Student: The target is a putative enzyme from Alphaproteobacteria. Its site combines a helix rich in charged side chains with neighbouring loops.

The target sequence is: MQLETERLILRPWQRQDRKPFAAINAEPDVVRYLNPLSDEQSNAMLDRIDLHFEDHGWGFWALEEKASGALIGMCGLAKVSPALPFAPAVEIGWRLSASRHGAGYAREAAERSLDFAFNDLKLDRIVSFTVPANSNSWGLMRRLGMNRIGEFDHPNLAEGHPLRRHVLYELRSSNGI

The starting design, a helical minibinder of 64 residues, is: MSELSKQLIKHLEETKEAVKTKTKKERRQVMREVFALFDKYPPEFYGVPQVMRAFNDIIEELNK

Here is the predicted structure of the unmutated complex.
């Protein structure tokens, strides 16, 4: 399943994406509020994403910039881990190379992903979450029309971990008024 | 060095050997099970280098 915007192709991942995506996951500005990934961990993340595409036909898409043909990041939808306190749910998320920050790419990809979620998948709501310090990310959640609905501690992080507490945002489908 | 970490490492290593003769379809199913298993364990396992190495090794094997 492939989606398109004015400047982006949202597509399934390809073998040649692994090296450039690992480089994005090694950028300090990209992983400031995340755990840095080794090459092996980046590839395992893509293996998990590929399984989601196999199971559902949608997922966290690879973002290809049309003008350059370059992989610039990731954006899309995933079923959340059943370990999360608000599961079951579908999340939206994004991650871009720092060289592409500030150009509206994340918003462009996320708006297209939300359109797919509400109009093709007919979902009632979408969630997103990040750490409170990542104001650029939850700022985008607000610009997408999402509302803050709470906080939670991420179950994959130990008590006392500085990135453990997350803010939770939600967007409900207008189709279900 | 908890006993649970040692058991998980042993299980992952045994699973890695067992999948060497499986088909690609079977390996994809084992991969789903490995990720589900990892999601069930407490977060302190993610900080144990030997556990993370065992996970990386089985994922590499499953992709062969």

How are its variants judged?

Tutor: Each is compared with the baseline, the best design so far. All structures and outcomes here are computed predictions, with no measured affinities behind them. Mutations are always in the binder.

Student: What about Phe35→Leu/Asn63→Leu? Phe35, in binder helix 2, rests against target Asp47, Arg48 and Leu51, while Asn63, in helix 4, hydrogen-bonds to Asp47.

Tutor: The design underperforms in silico and is set aside. It has no reliable placement on the target. Leucine offers less surface than phenylalanine and lacks asparagine's hydrogen-bonding amide, so either mutation could be responsible.

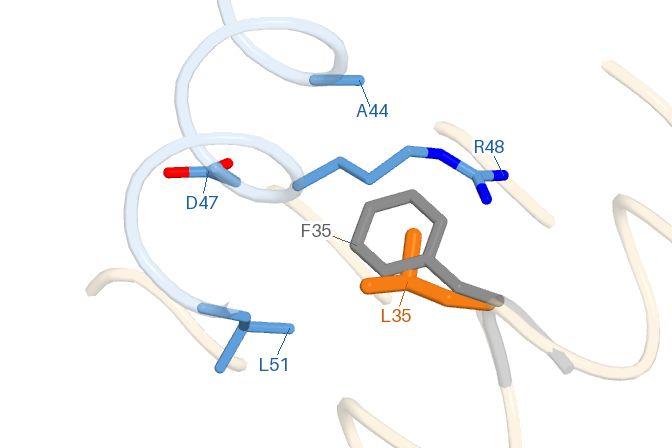
Phe35→Leu overlaid on the baseline pose, with the old side chain gray, the new one orange, and target Ala44, Asp47, Arg48 and Leu51 blue. Throughout, dashed lines are the polar contacts of just the one model drawn; only those that persist from model to model count as bonds in the text.

Student: And Met31→Arg/Tyr46→Asn? Met31, in helix 2, contacts target Asp47 and Leu51. Tyr46, in helix 3, lies against target Asn156 and hydrogen-bonds to it.

Tutor: Predicted affinity falls sharply, and the pose becomes uncertain. A charge beside the nonpolar Leu51 may be costly, as may losing the aromatic ring.

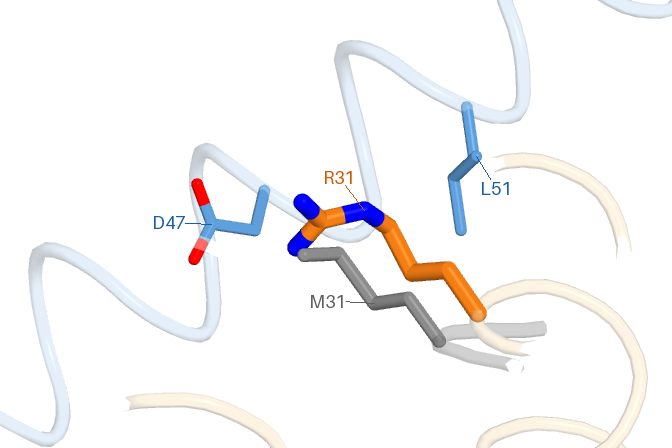
Met31→Arg beside target Asp47 and Leu51.

Student: What does Tyr46→His do alone, at that same contact with target Asn156?

Tutor: Predicted affinity is about level, so tyrosine stays. Histidine still leans on Asn156 without the hydrogen bond, suggesting that ring packing matters more here.

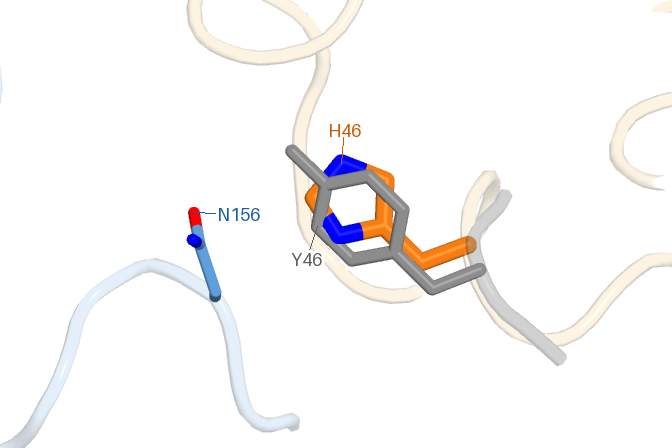
Tyr46→His beside target Asn156.

Student: Consider Arg32→Asn/Asp39→Gln, both in helix 2. Arg32 touches target Leu51 and forms salt bridges with Glu54 and Asp55, while Asp39 pairs with target Arg48.

Tutor: The modelled interface deteriorates severely, leaving no dependable pose. Both mutations remove a charge that complements the target, a likely cause, though their shares cannot be separated.

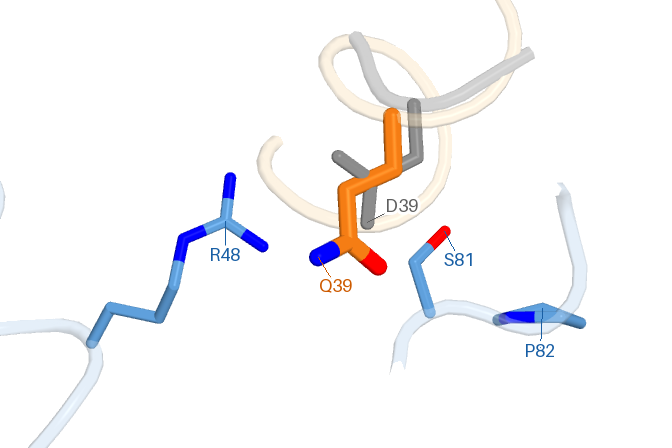
Asp39→Gln overlaid on the baseline pose, with target Arg48, Ser81 and Pro82.

Student: How about Arg28→Glu/Phe35→Arg? Arg28, also in helix 2, touches target Leu51 and forms a salt bridge with Glu54. Phe35 covers target Asp47, Arg48 and Leu51.

Tutor: This pair is expected to reduce affinity greatly, and its contacts cannot be assigned. Repulsion is plausible at both positions: glutamate would face target Glu54, and arginine target Arg48.

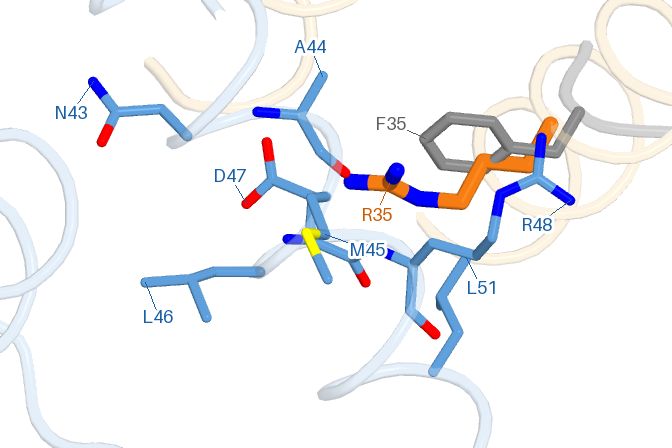
Phe35→Arg overlaid on the baseline pose, with target residues including Asp47, Arg48 and Leu51.

Student: What if Arg28→Asn alone replaces the arginine next to target Leu51 and Glu54?

Tutor: The design underperforms badly in silico, with no trustworthy pose. Short, neutral asparagine probably cannot replace arginine's reach and charge.

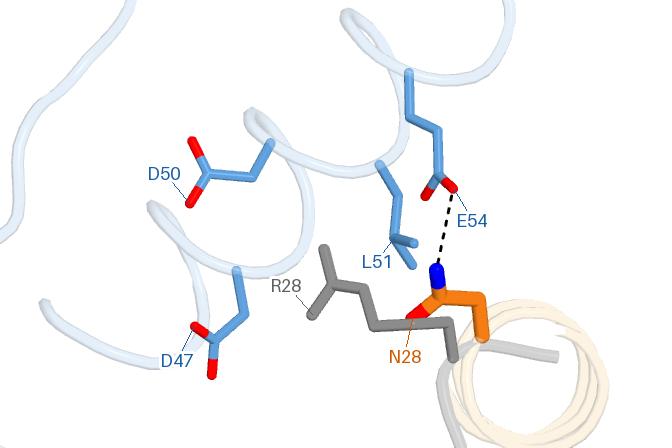
Arg28→Asn near target Asp47, Asp50, Leu51 and Glu54.

Student: And Arg28→Tyr, with a larger side chain at those same contacts?

Tutor: Predicted affinity falls steeply, and the placement is again unresolved. Bulk seems insufficient, which points to the salt bridge with target Glu54.

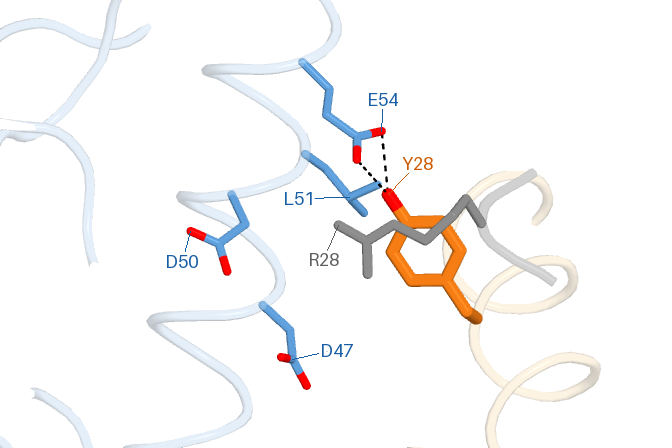
Arg28→Tyr near target Asp47, Asp50, Leu51 and Glu54.

Student: What happens with Pro43→Gln? This helix 3 proline sits against the target loop of Pro155, Asn156, Leu157 and Ala158.

Tutor: The modelled interface improves greatly, and this becomes the baseline. Gln43 hydrogen-bonds to the backbone of target Pro155 and Leu157. Elsewhere, binder Phe55 now meets target Ala44, and binder Glu60 approaches the like-charged target Glu40. The new bonds may contribute, but the distant changes suggest that removing proline's rigid ring lets the binder settle differently.

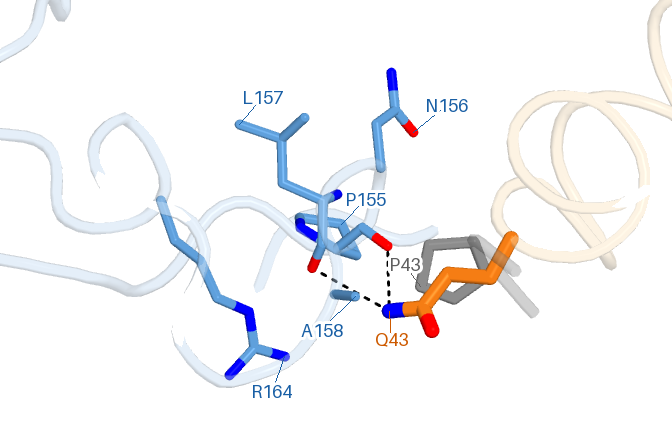
Pro43→Gln with target Pro155, Asn156, Leu157, Ala158 and Arg164.

Student: What about Asp39→Asn/Met52→Ile? Asp39 has its salt bridge to target Arg48, and Met52, in helix 4, only grazes target Gln41.

Tutor: Predicted affinity falls a long way, so neither is kept. Asn39 hydrogen-bonds to Arg48 and touches target Pro82, while Ile52 makes no consistent contact. Binder Tyr46 gains a hydrogen bond to target Asn156, and binder Glu60 is no longer near target Glu40. The lost salt bridge is a likely cause, although Ile52 may contribute.

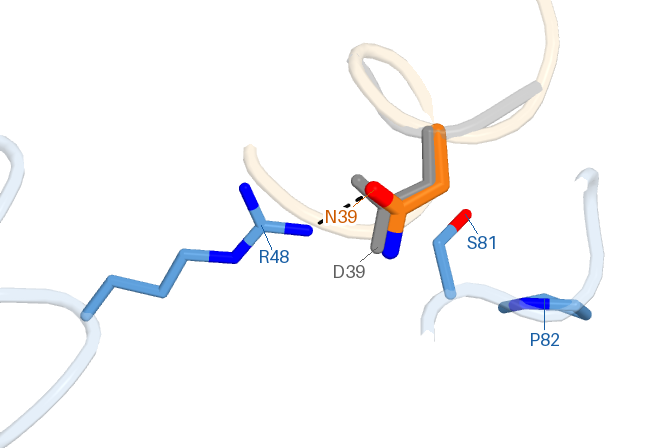
Asp39→Asn with target Arg48, Ser81 and Pro82.

Student: Take Arg28→Leu/Phe35→Lys. Both original residues touch target Leu51, with Arg28 also reaching target Glu54, and Phe35 target Asp47 and Arg48.

Tutor: In silico it underperforms by a wide margin, and no clear pose emerges. Leucine cannot form the salt bridge, and lysine would put a positive charge near Arg48, so both may hurt.

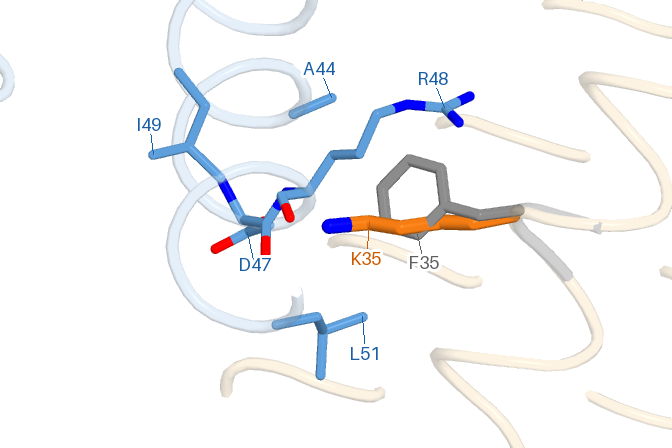
Phe35→Lys overlaid on the baseline pose, with target residues including Asp47, Arg48 and Leu51.

Student: How does Phe55→Tyr fare? That helix 4 ring rests on target Ala44.

Tutor: The modelled interface deteriorates markedly. Tyr55 only brushes Ala44. Perhaps the added hydroxyl lacks room or a polar partner and displaces the ring.

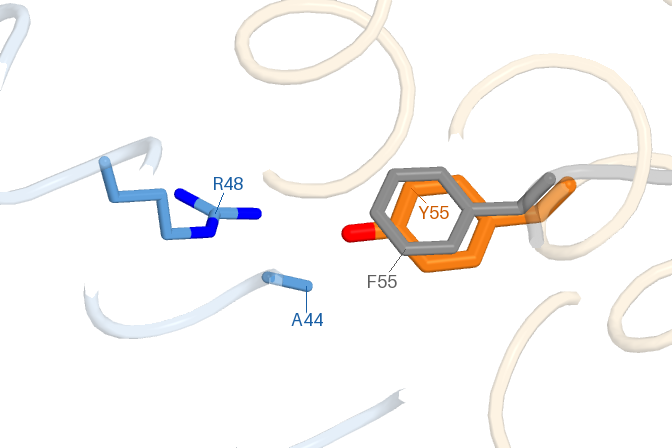
Phe55→Tyr near target Ala44 and Arg48.

Student: And Pro42→Thr, in helix 3, where proline contacts target Asn156?

Tutor: It is expected to reduce affinity, so proline stays. Threonine keeps the contact and adds a hydrogen bond to Asn156, so the contacts do not explain the decline.

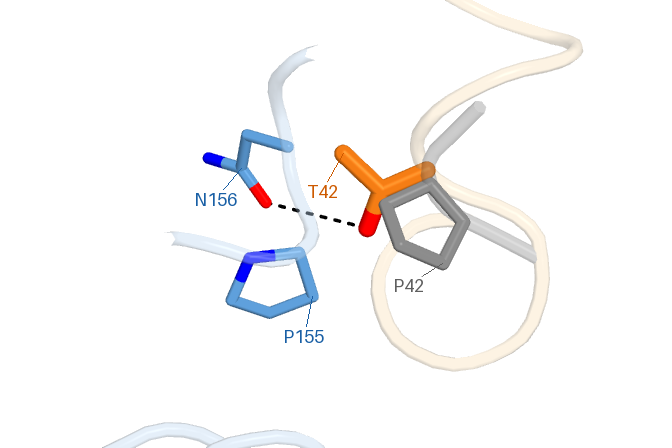
Pro42→Thr beside target Pro155 and Asn156.

Student: What about Phe38→Val? This helix 2 residue makes only glancing contact with target Arg48.

Tutor: Predicted affinity rises, and Val38 joins Gln43 in the baseline. Valine has no persistent target contact, but binder Asp39 now rests against target Pro82. Removing the bulky ring may let its neighbour fit more closely.

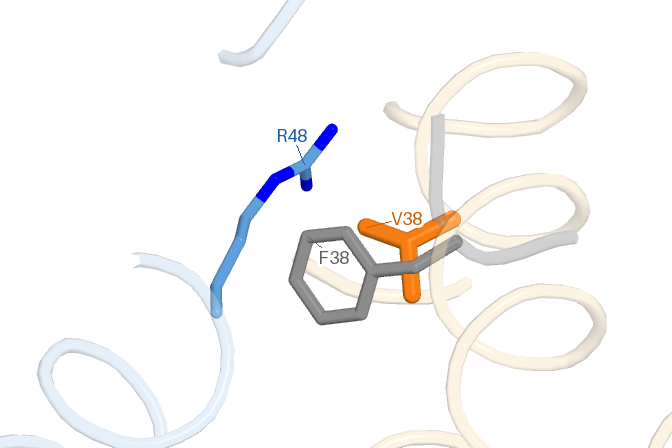
Phe38→Val near target Arg48.

Student: In helix 4, what does Asn56→Leu/Ile59→Leu do? Asn56 lies against target Glu40, and Ile59 just reaches target Asp47.

Tutor: The design outperforms the baseline in silico, and both mutations are carried forward. Leu56 contacts target Glu40 and Gln41, and Leu59 meets target Ala44. The leucines probably suit alanine's methyl group and the carbon stems of the polar side chains, though neither can be credited alone.

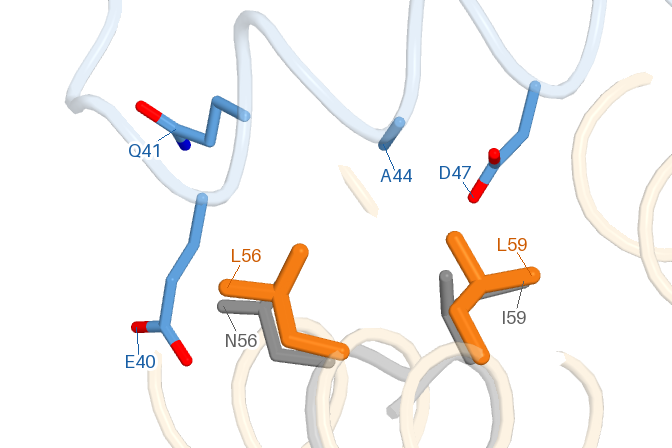
Asn56→Leu/Ile59→Leu with target Glu40, Gln41, Ala44 and Asp47.

Student: And Val38→Gln/Pro42→Thr? In this baseline, Val38 skims target Arg48, and Pro42 sits against target Pro155 and Asn156.

Tutor: Predicted affinity hardly moves, and the baseline stands. Gln38 hydrogen-bonds to Arg48, and Thr42 to the backbone of Pro155. Glutamine may offset a cost of threonine, but the baseline has changed since Pro42→Thr appeared alone.

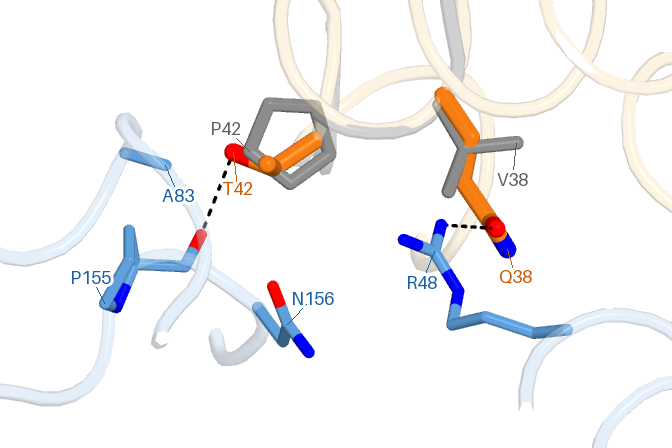
Val38→Gln/Pro42→Thr with target Arg48, Ala83, Pro155 and Asn156.

Student: What about Gln43→Gly? The glutamine hydrogen-bonds to the backbone of target Pro155 and Leu157.

Tutor: The design performs about equally in silico, and Gln43 stays. Glycine scarcely touches Pro155, so those bonds appear dispensable. The earlier gain probably owes more to losing proline than to adding glutamine.

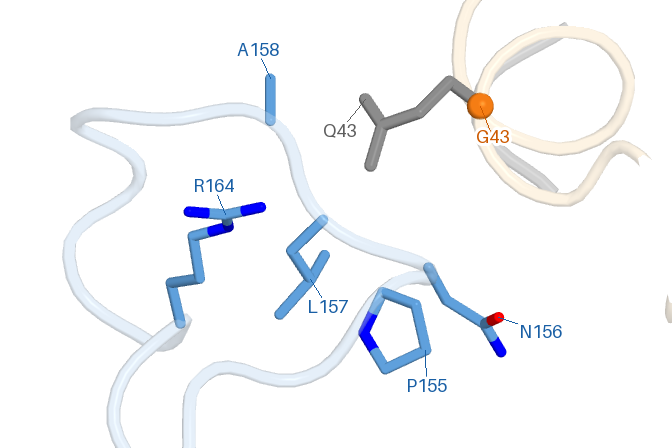
Gln43→Gly with target Pro155, Asn156, Leu157, Ala158 and Arg164.

Student: How does Met31→Ile/Phe35→Trp compare? Both original residues contact target Asp47 and Leu51, and Phe35 also meets target Arg48.

Tutor: The modelled interface deteriorates, and the pair is dropped. Ile31 retains only Leu51, Trp35 lies on target Ala44 and Arg48, and binder Phe55 loses its contact with Ala44. The larger ring may crowd Phe55, while isoleucine's shorter reach could also matter.

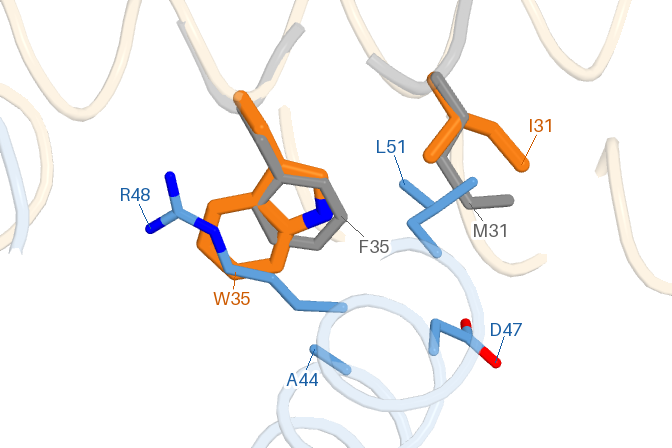
Met31→Ile/Phe35→Trp with target Ala44, Asp47, Arg48 and Leu51.

Student: And Arg53→Asn? Arg53, in helix 4, forms a salt bridge with target Glu40.

Tutor: Predicted affinity is essentially unchanged, so the baseline remains. Asn53 has no stable target contact, suggesting that this salt bridge adds little, perhaps because water competes for both charges.

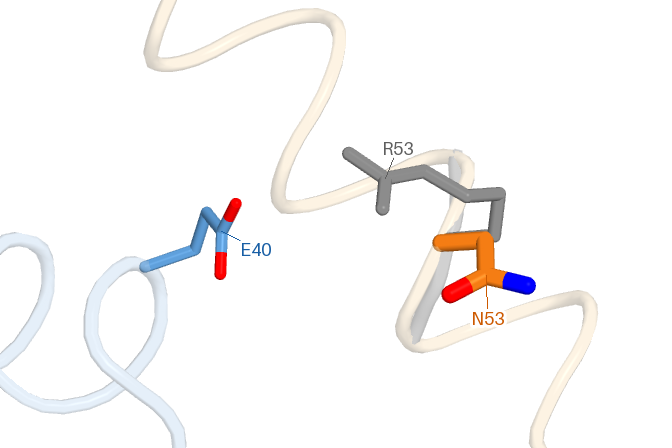
Arg53→Asn near target Glu40.

Student: Which design ranks highest overall?

Tutor: The one carrying Phe38→Val/Pro43→Gln/Asn56→Leu/Ile59→Leu. It far outperforms the start in silico, and its interface is predicted with confidence.

Its sequence is: MSELSKQLIKHLEETKEAVKTKTKKERRQVMREVFALVDKYPQEFYGVPQVMRAFLDILEELNK

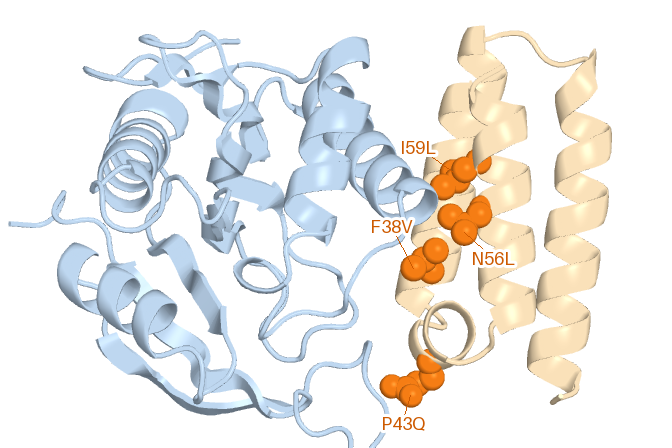
The final complex, with the target pale blue, the binder pale orange, and side chains that differ from the start as orange spheres.

Student: What does this target want from a binder?

Tutor: Along binder helix 2, the predictions favor a nonpolar centre flanked by complementary charges. Met31 and Phe35 cover target Asp47 and Leu51, Arg28 and Arg32 face the acidic patch of target Glu54 and Asp55, and Asp39 pairs with target Arg48. The case for Arg28 is clearest, since the others change only in pairs.

In helix 4, they favor hydrophobic side chains: Phe55 and Leu59 over target Ala44, and Leu56 along target Glu40 and Gln41. In helix 3, they favor proline at 42, glutamine or glycine at 43, and probably a ring at 46. Binder position 38 does better with valine than phenylalanine, and 53 need not be charged.

The predictions argue against neutralizing the helix 2 salt bridges, placing charges at binder positions 31 or 35, adding a hydroxyl at 55, or leaving proline at 43. An extra hydrogen bond is not by itself a reason to expect higher affinity.